# Side-chain swaps in a nanobody against a type 11 methyltransferase

The target is methyltransferase type 11 from Katanobacteria.

Target sequence: MYHNVSSLEEMCEAIKETGRVLRKGGYVCFNLFSSNYIDPSLVKISNRVFLTEEKLPMVLISKSEFVNYFNKHGMVTNGDITEYERVVTTGKRSVMRGIFRKV

Starting nanobody, numbered sequentially along the chain: QVQLVESGGGLVQAGGSLRLSCAASGFTYEPSLERWYRQAPGKEREWVAAIIVVGGRTYYADSVKGRFTISRDNAKNTVYLQMNSLKPEDTAVYYCNVVTRLSKGKPIEYWGQGTQVTVSA

Here is the predicted structure of the unmutated complex.
């Protein structure tokens, strides 16, 4: 999904590609960390990109920004987006989950 | 004990090039992340470039992409910023920044004293 990207540009390209291949009326599910909470153990590298304690890059964006990228490519939310906190080994993360539909 | 020493700044005409160096010493643990920042007079300090030490992946601010290159010499524990196609708006004091962790938890940042880069029209 979108959590394996190393930059905002890679995330945007993945969303664009999803829109290109998804048929009208098709669905895509997502589950990823959001910028609603940014743990103090994370170090900002660049716009929306953070270094984890495991020395891996992680992209964090807000729910609204994520939705806007999908909207740009003909996809709208299908139902509510759930956002909640989860404890991981190195602190806390905000998680967002939901579904988009191609229009 | 930790020392970061920047060098390579100076005066250059627009379109020119400079190479900044940041020599690091005194670390107990290897750095995780090395970065360059800059601050122009009357402006807030802004991020320019970063390199993740393990794997060497690089990141750049939009304003410098395609013109600046960050790199590292592991043997010399030195990070570089190659600045090409310089513009007057690149004029600033450039700071080296290094991030490490002594143990699990919050990162520790170290800053150099800065080196002046001036780009004339």
């Amino acid at each position: 999904m979108y959590h394996n990207v190393s930059s905002l540009e890679e995330m945007c390209e993945a969303i664009k590609e999803t829109g290109r291949v998804l048929r009208k009326g098709g669905y895509v599910c997502f589950n990823l960390f959001s910028s609603n909470y940014i743990d103090p153990s994370l170090v900002k590298i660049s716009n929306r990109v953070f270094l984890t304690e495991e020395k891996l890059p992680m992209v964090l964006i807000s729910k609204s920004e994520f939705v806007n990228y999908f909207n740009k490519h003909g996809m709208v939310t299908n139902g509510d987006i759930t956002e909640y906190e989860r404890v991981v080994t190195t602190g806390k993360r905000s998680v967002m989950r939901g579904i988009f539909r191609k229009v | 004990q930790v020392q970061l020493v920047e060098s390579g700044g100076g005066l250059v005409q627009a379109g020119g090039s400079l190479r900044l160096s940041c020599a690091a010493s005194g670390f107990t643990y290897e750095p995780s992340l090395e970065r360059w920042y800059r601050q122009a007079p009357g402006k807030e300090r802004e991020w320019v470039a970063a390199i993740i030490v393990v794997g060497g992946r690089t990141y750049y601010a939009d304003s410098v992409k395609g013109r600046f290159t960050i790199s590292r010499d592991n043997a010399k524990n030195t990070v570089y910023l190659q600045m090409n196609s310089l513009k007057p708006e690149d004029t600033a004091v450039y700071y080296c920044n290094v991030v490490t962790r002594l143990s699990k938890g919050k990162p520790i940042e170290y800053w150099g004293q800065g080196t002046q880069v001036t780009v004339s029209a």

The structures and binding outcomes here are all computed predictions, with no measured affinities behind them.

## R35K and V99T

Together, R35K and V99T have no appreciable effect on predicted binding. In the binder's CDR1, Lys35 keeps the arginine's hydrogen bond to the backbone of target Lys44 and adds contact with target Ile45. In CDR3, Thr99 rests against target Val43 just as the similarly shaped valine does. Binder Tyr59 loses touch with target Ser46, and the starting design remains the incumbent.

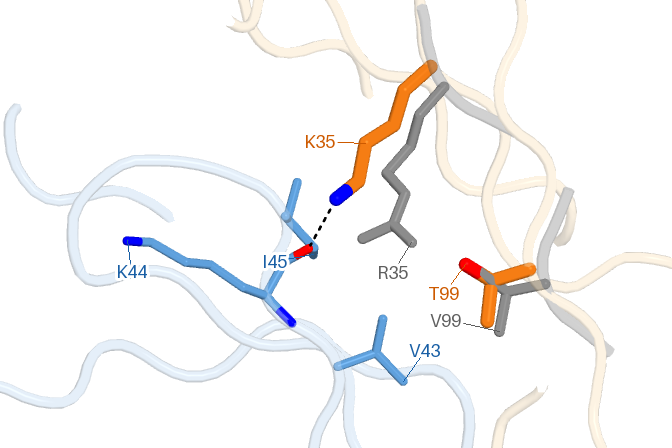
R35K and V99T beside target Val43, Lys44 and Ile45, with old side chains gray, new ones orange and target residues blue. These views use one predicted model apiece and draw its polar contacts as dashes; the text goes by what most predictions agree on, which may be fewer bonds.

## R101L and S103D

When you put R101L and S103D into CDR3, predicted affinity holds. Leu101 gives up the arginine's hydrogen bond to the backbone of target Ser41, but stays against target Glu53 and reaches Leu51. Binder Asp103 makes no lasting contact, and binder Gly105 loses its backbone bond to Glu53. New hydrophobic contact may offset the lost bonds. Neither swap is kept.

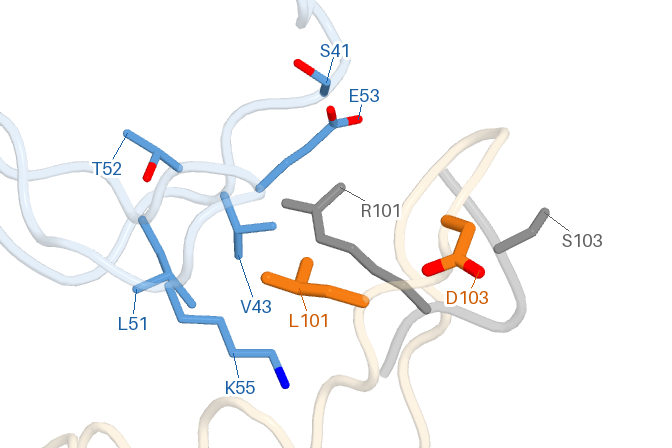
R101L and S103D with target Ser41, Leu51 and Glu53.

## A50Y

A50Y yields a far looser binder in the prediction. Ala50 in CDR2 only grazes target Ile45, and with tyrosine there the nanobody cannot be placed reliably. The likely reading is that this light contact leaves no room for an aromatic ring.

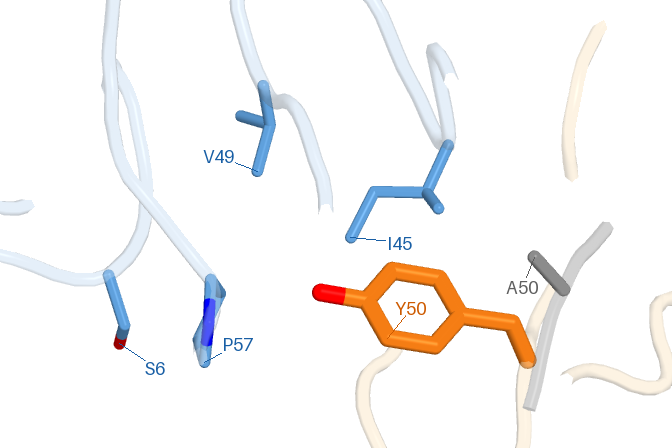
A50Y with target Ser6, Ile45, Val49 and Pro57.

## L33Y

Against the incumbent, L33Y is predicted to make a much poorer binder. Leu33 in CDR1 sits on a hydrophobic patch formed by the target's strand residues Val43, Ile45 and Leu51. The variant has no trustworthy binding mode, perhaps because tyrosine is too bulky for that seat.

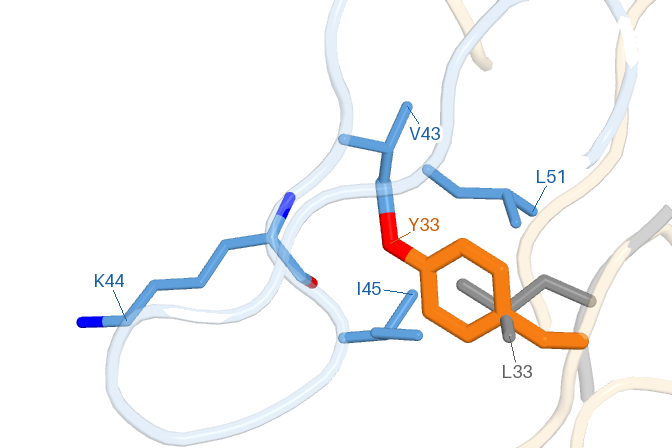
L33Y with target Val43, Ile45 and Leu51.

## S32E

Swapping in S32E is expected to give a stronger binder. Ser32 in CDR1 just brushes target Leu51 and Lys55, whereas the longer glutamate lies against Lys55. Opposite charges plausibly help, although the model shows no salt bridge. This variant becomes the incumbent.

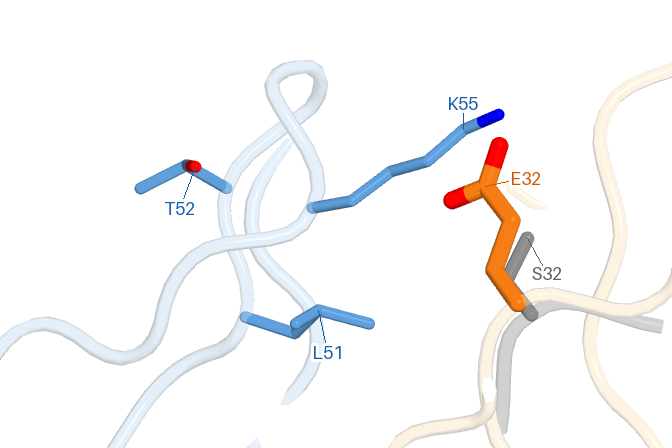
S32E with target Leu51, Thr52 and Lys55.

## V99Y and G105S

V99Y with G105S leaves the modelled hold on the target looser. Binder Tyr99 still meets target Val43, but Ser105 lacks the glycine's backbone bond to target Glu53. Nearby in CDR3, Arg101 loses its bond to target Ser41, and Pro107 comes off target Ser41 and Val43. The added bulk seems to unseat the loop, though either swap could be responsible.

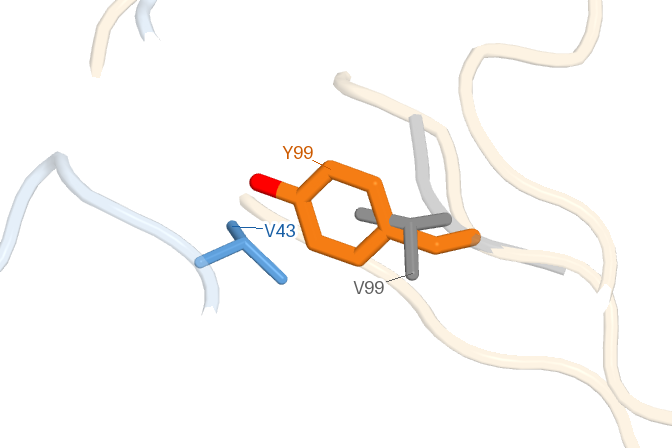
V99Y with target Val43.

## P107V

P107V has essentially no effect on computed binding. The binder's valine keeps the proline's contact with target Val43 but not with Ser41, while binder Arg101 gains a hydrogen bond to the backbone of target Leu51. A small nonpolar side chain appears sufficient here. The incumbent keeps its proline.

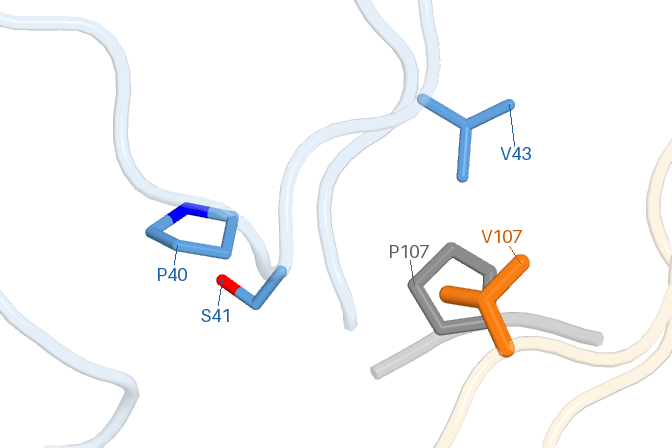
P107V with target Pro40, Ser41 and Val43.

## R35V and G105Y

When you put R35V and G105Y into the binder, predicted affinity falls steeply. In the incumbent, Arg35 bonds to the backbone of target Lys44, and the Gly105 backbone bonds to target Glu53. No dependable complex emerges for the variant, and this pair alone cannot tell us which swap does the damage.

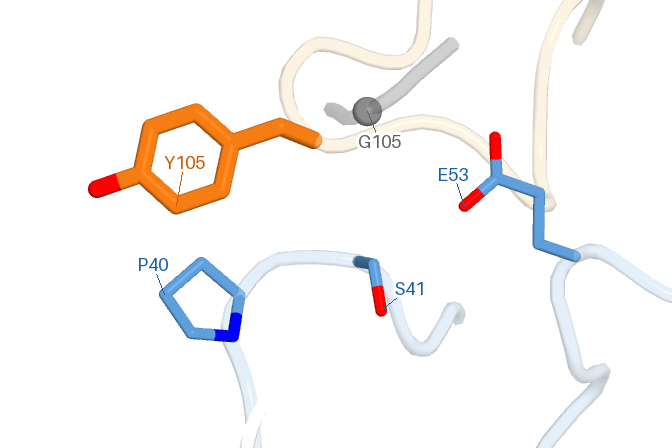
G105Y laid onto the incumbent's pose, with target Pro40, Ser41 and Glu53.

## R101F and K104R

R101F and K104R, applied together, yield a far looser predicted binder. Binder Phe101 lies against target Val43, Leu51 and Glu53 but cannot make the arginine's bond to Ser41. Binder Arg104, like the lysine before it, only skims Glu53. The contact changes point toward position 101 without isolating it.

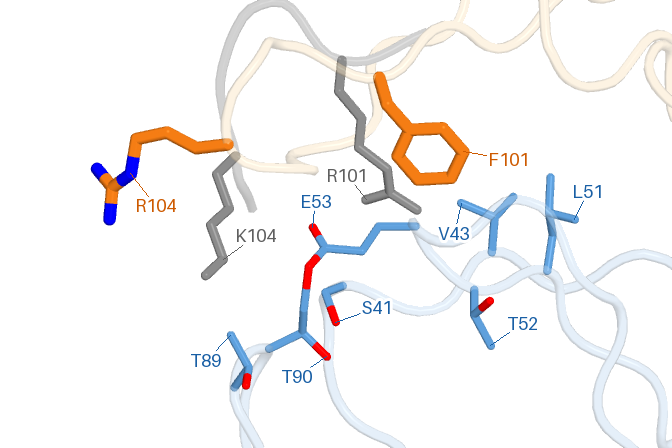
R101F and K104R with target Ser41, Val43, Leu51 and Glu53.

## R35V

Against the incumbent, R35V alone is predicted to make a much poorer binder. The bond to the backbone of target Lys44 disappears, binder Val35 finds no stable partner, and the nanobody docks differently. Since lysine is tolerated alongside V99T, the position probably needs a long hydrogen-bond donor that can reach the target's strand.

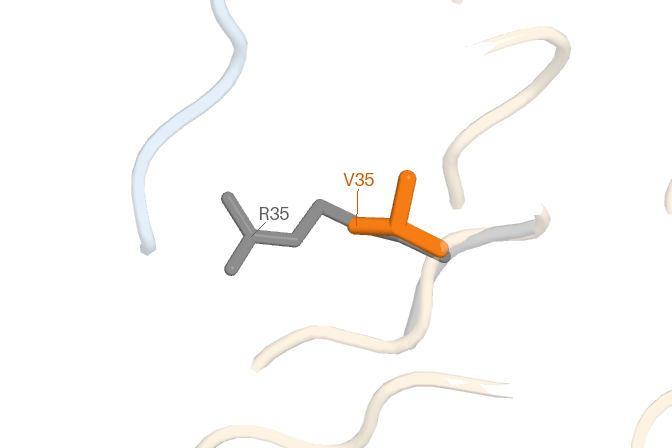
R35V with the incumbent laid onto the new pose, and no target residue close enough to draw.

## Y59L

Swapping in Y59L is expected to give a much weaker binder. Tyr59 in CDR2 hydrogen-bonds to the backbone of target Ser6 and covers target Ile45, Ser46 and Val49. Leucine, shorter and without a hydroxyl, scarcely reaches Val49. Binder Arg57 also loses its salt bridge to target Glu10 while gaining contact with target Pro57, and binder Asp62 comes near the like-charged target Glu9. The tyrosine apparently helps position this whole side of the interface.

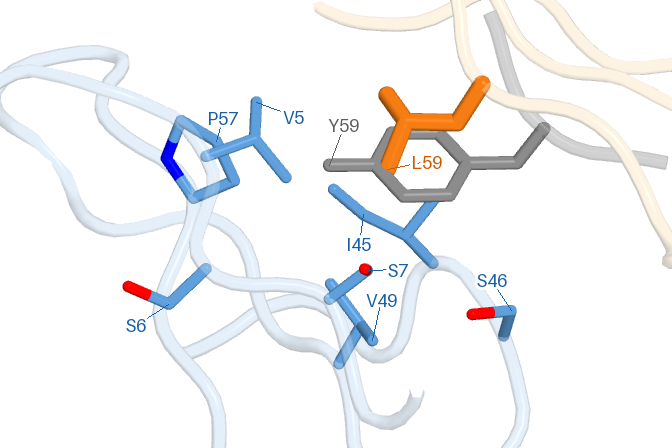
Y59L with target Ser6, Ile45, Ser46 and Val49.

## R101F

R101F by itself leaves the modelled hold far looser. Again the binder trades its bond to target Ser41 for ring contacts with target Val43 and Leu51, so the loss does not require K104R. Leucine also forfeits that bond, yet is tolerated alongside S103D, which suggests that the ring's rigid bulk is part of the trouble.

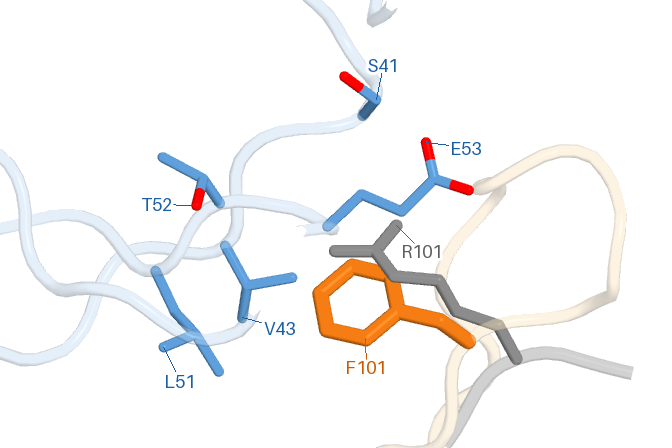
R101F with target Ser41, Val43, Leu51 and Glu53.

## K104F

K104F weakens predicted binding. Both side chains make only glancing contact with target Glu53, but binder Pro107 slips off target Ser41 and binder Asp62 approaches target Glu9. Removing a positive charge near Glu53 may also cost something, though the local contacts do not settle it.

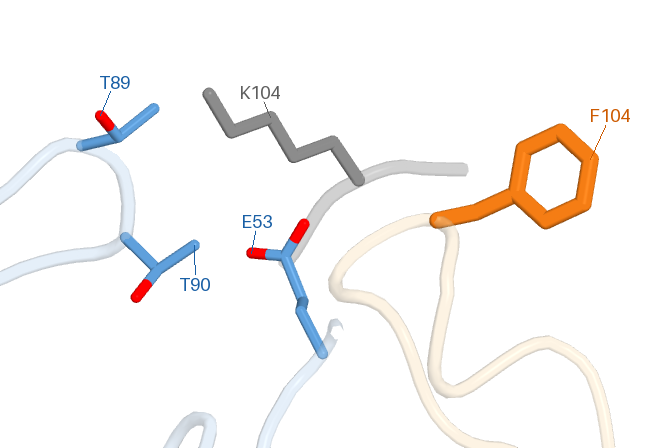
K104F with target Glu53, Thr89 and Thr90.

## K104R

When you put K104R alone into the binder, computed affinity holds. Arginine skims target Glu53 as lysine does and preserves the charge, consistent with a preference for a basic residue here. The incumbent retains lysine.

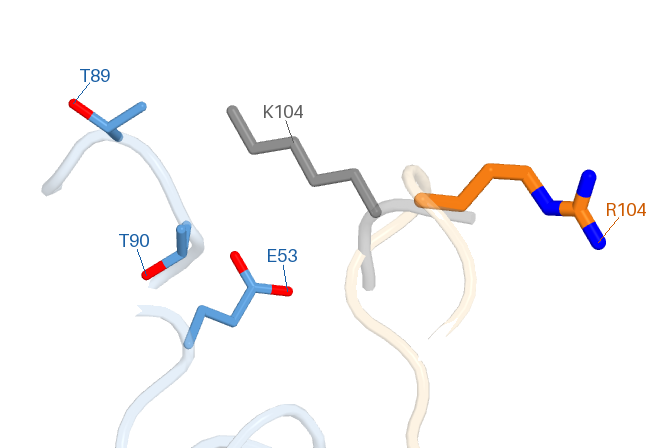
K104R with target Glu53, Thr89 and Thr90.

## R101P

R101P yields a far looser binder in the prediction, with no credible docked arrangement. Proline cannot reproduce the arginine's bond to target Ser41, and it restricts the backbone, so it may also distort CDR3.

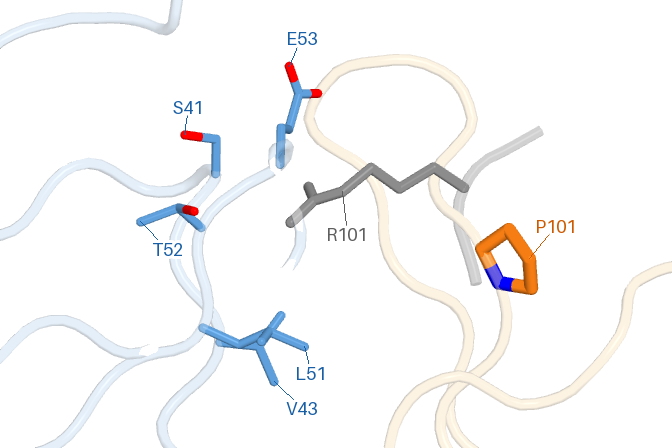
R101P with target Ser41, Leu51 and Glu53.

## G55S and L102D

Against the incumbent, G55S with L102D is predicted to make a better binder. Neither position 55 in CDR2 nor 102 in CDR3 has a persistent target contact, before or after. Binder Arg101 gains a bond to the backbone of target Leu51, while binder Gly105 loses its bond to target Glu53. An indirect effect on loop shape is possible, but P107V gains the same Leu51 bond without benefit, so the contacts do not fully explain this. Both swaps are carried forward.

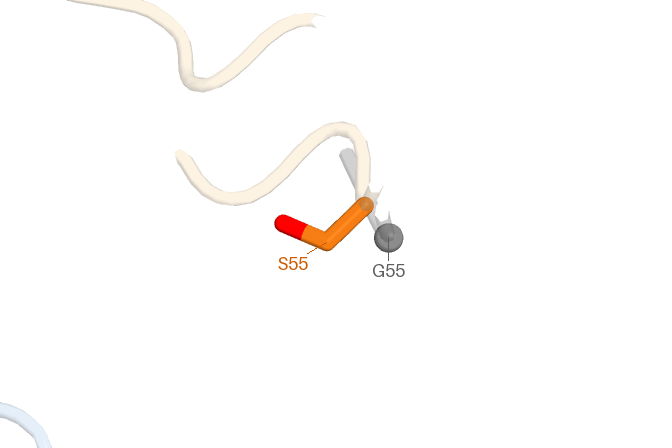
G55S, with no target residue close enough to draw.

## L33F

Swapping in L33F is expected to give a much weaker binder. The incumbent's Leu33 nestles against target Ile45, and with phenylalanine the complex cannot be modelled with confidence. Tyrosine behaves likewise, implicating the ring's size and shape more than the hydroxyl.

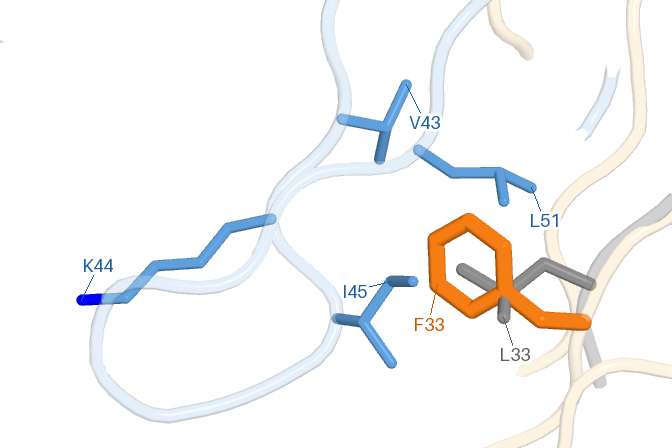
L33F with target Val43, Ile45 and Leu51.

## The design with S32E, G55S and L102D

The best design overall carries S32E, G55S and L102D. It is predicted to bind far better than the starting nanobody, with moderate confidence in the modelled interface.

Final sequence: QVQLVESGGGLVQAGGSLRLSCAASGFTYEPELERWYRQAPGKEREWVAAIIVVSGRTYYADSVKGRFTISRDNAKNTVYLQMNSLKPEDTAVYYCNVVTRDSKGKPIEYWGQGTQVTVSA

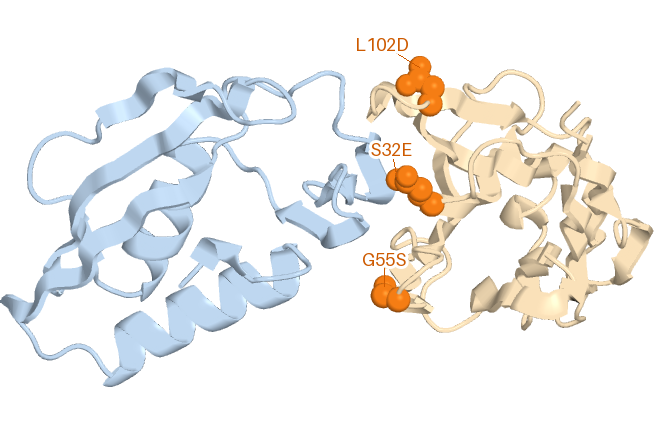
The final complex, with the target pale blue, the binder pale orange and the side chains that differ from the start as orange spheres.

## What this target wants from a binder

The predictions favor a binder that covers the target's hydrophobic strand surface (Val43, Ile45, Val49, Leu51 and Pro57) while hydrogen-bonding to the backbone around it. Binder Leu33, Ile52, Val99 and Pro107 supply compact nonpolar contacts, and Tyr59 offers both a broad ring and a bond to target Ser6.

Binder position 35 favors a long donor, arginine or probably lysine, for the backbone of target Lys44. Arginine suits position 101, where in the final design it bonds to the backbone of target Ser41, Leu51 and Thr52. Around these, the favored charges are complementary: binder Glu32 beside target Lys55, and binder Arg57 and Lys65 paired with the target's helical Glu10 and Glu9. A basic residue also seems preferable at binder position 104, and Ser55 with Asp102 is favored as a pair despite lacking direct contact.

In the binder, the predictions argue against aromatic rings at 33, 50, 101 and 104, proline at 101, and trading Arg35 or Tyr59 for a shorter aliphatic side chain.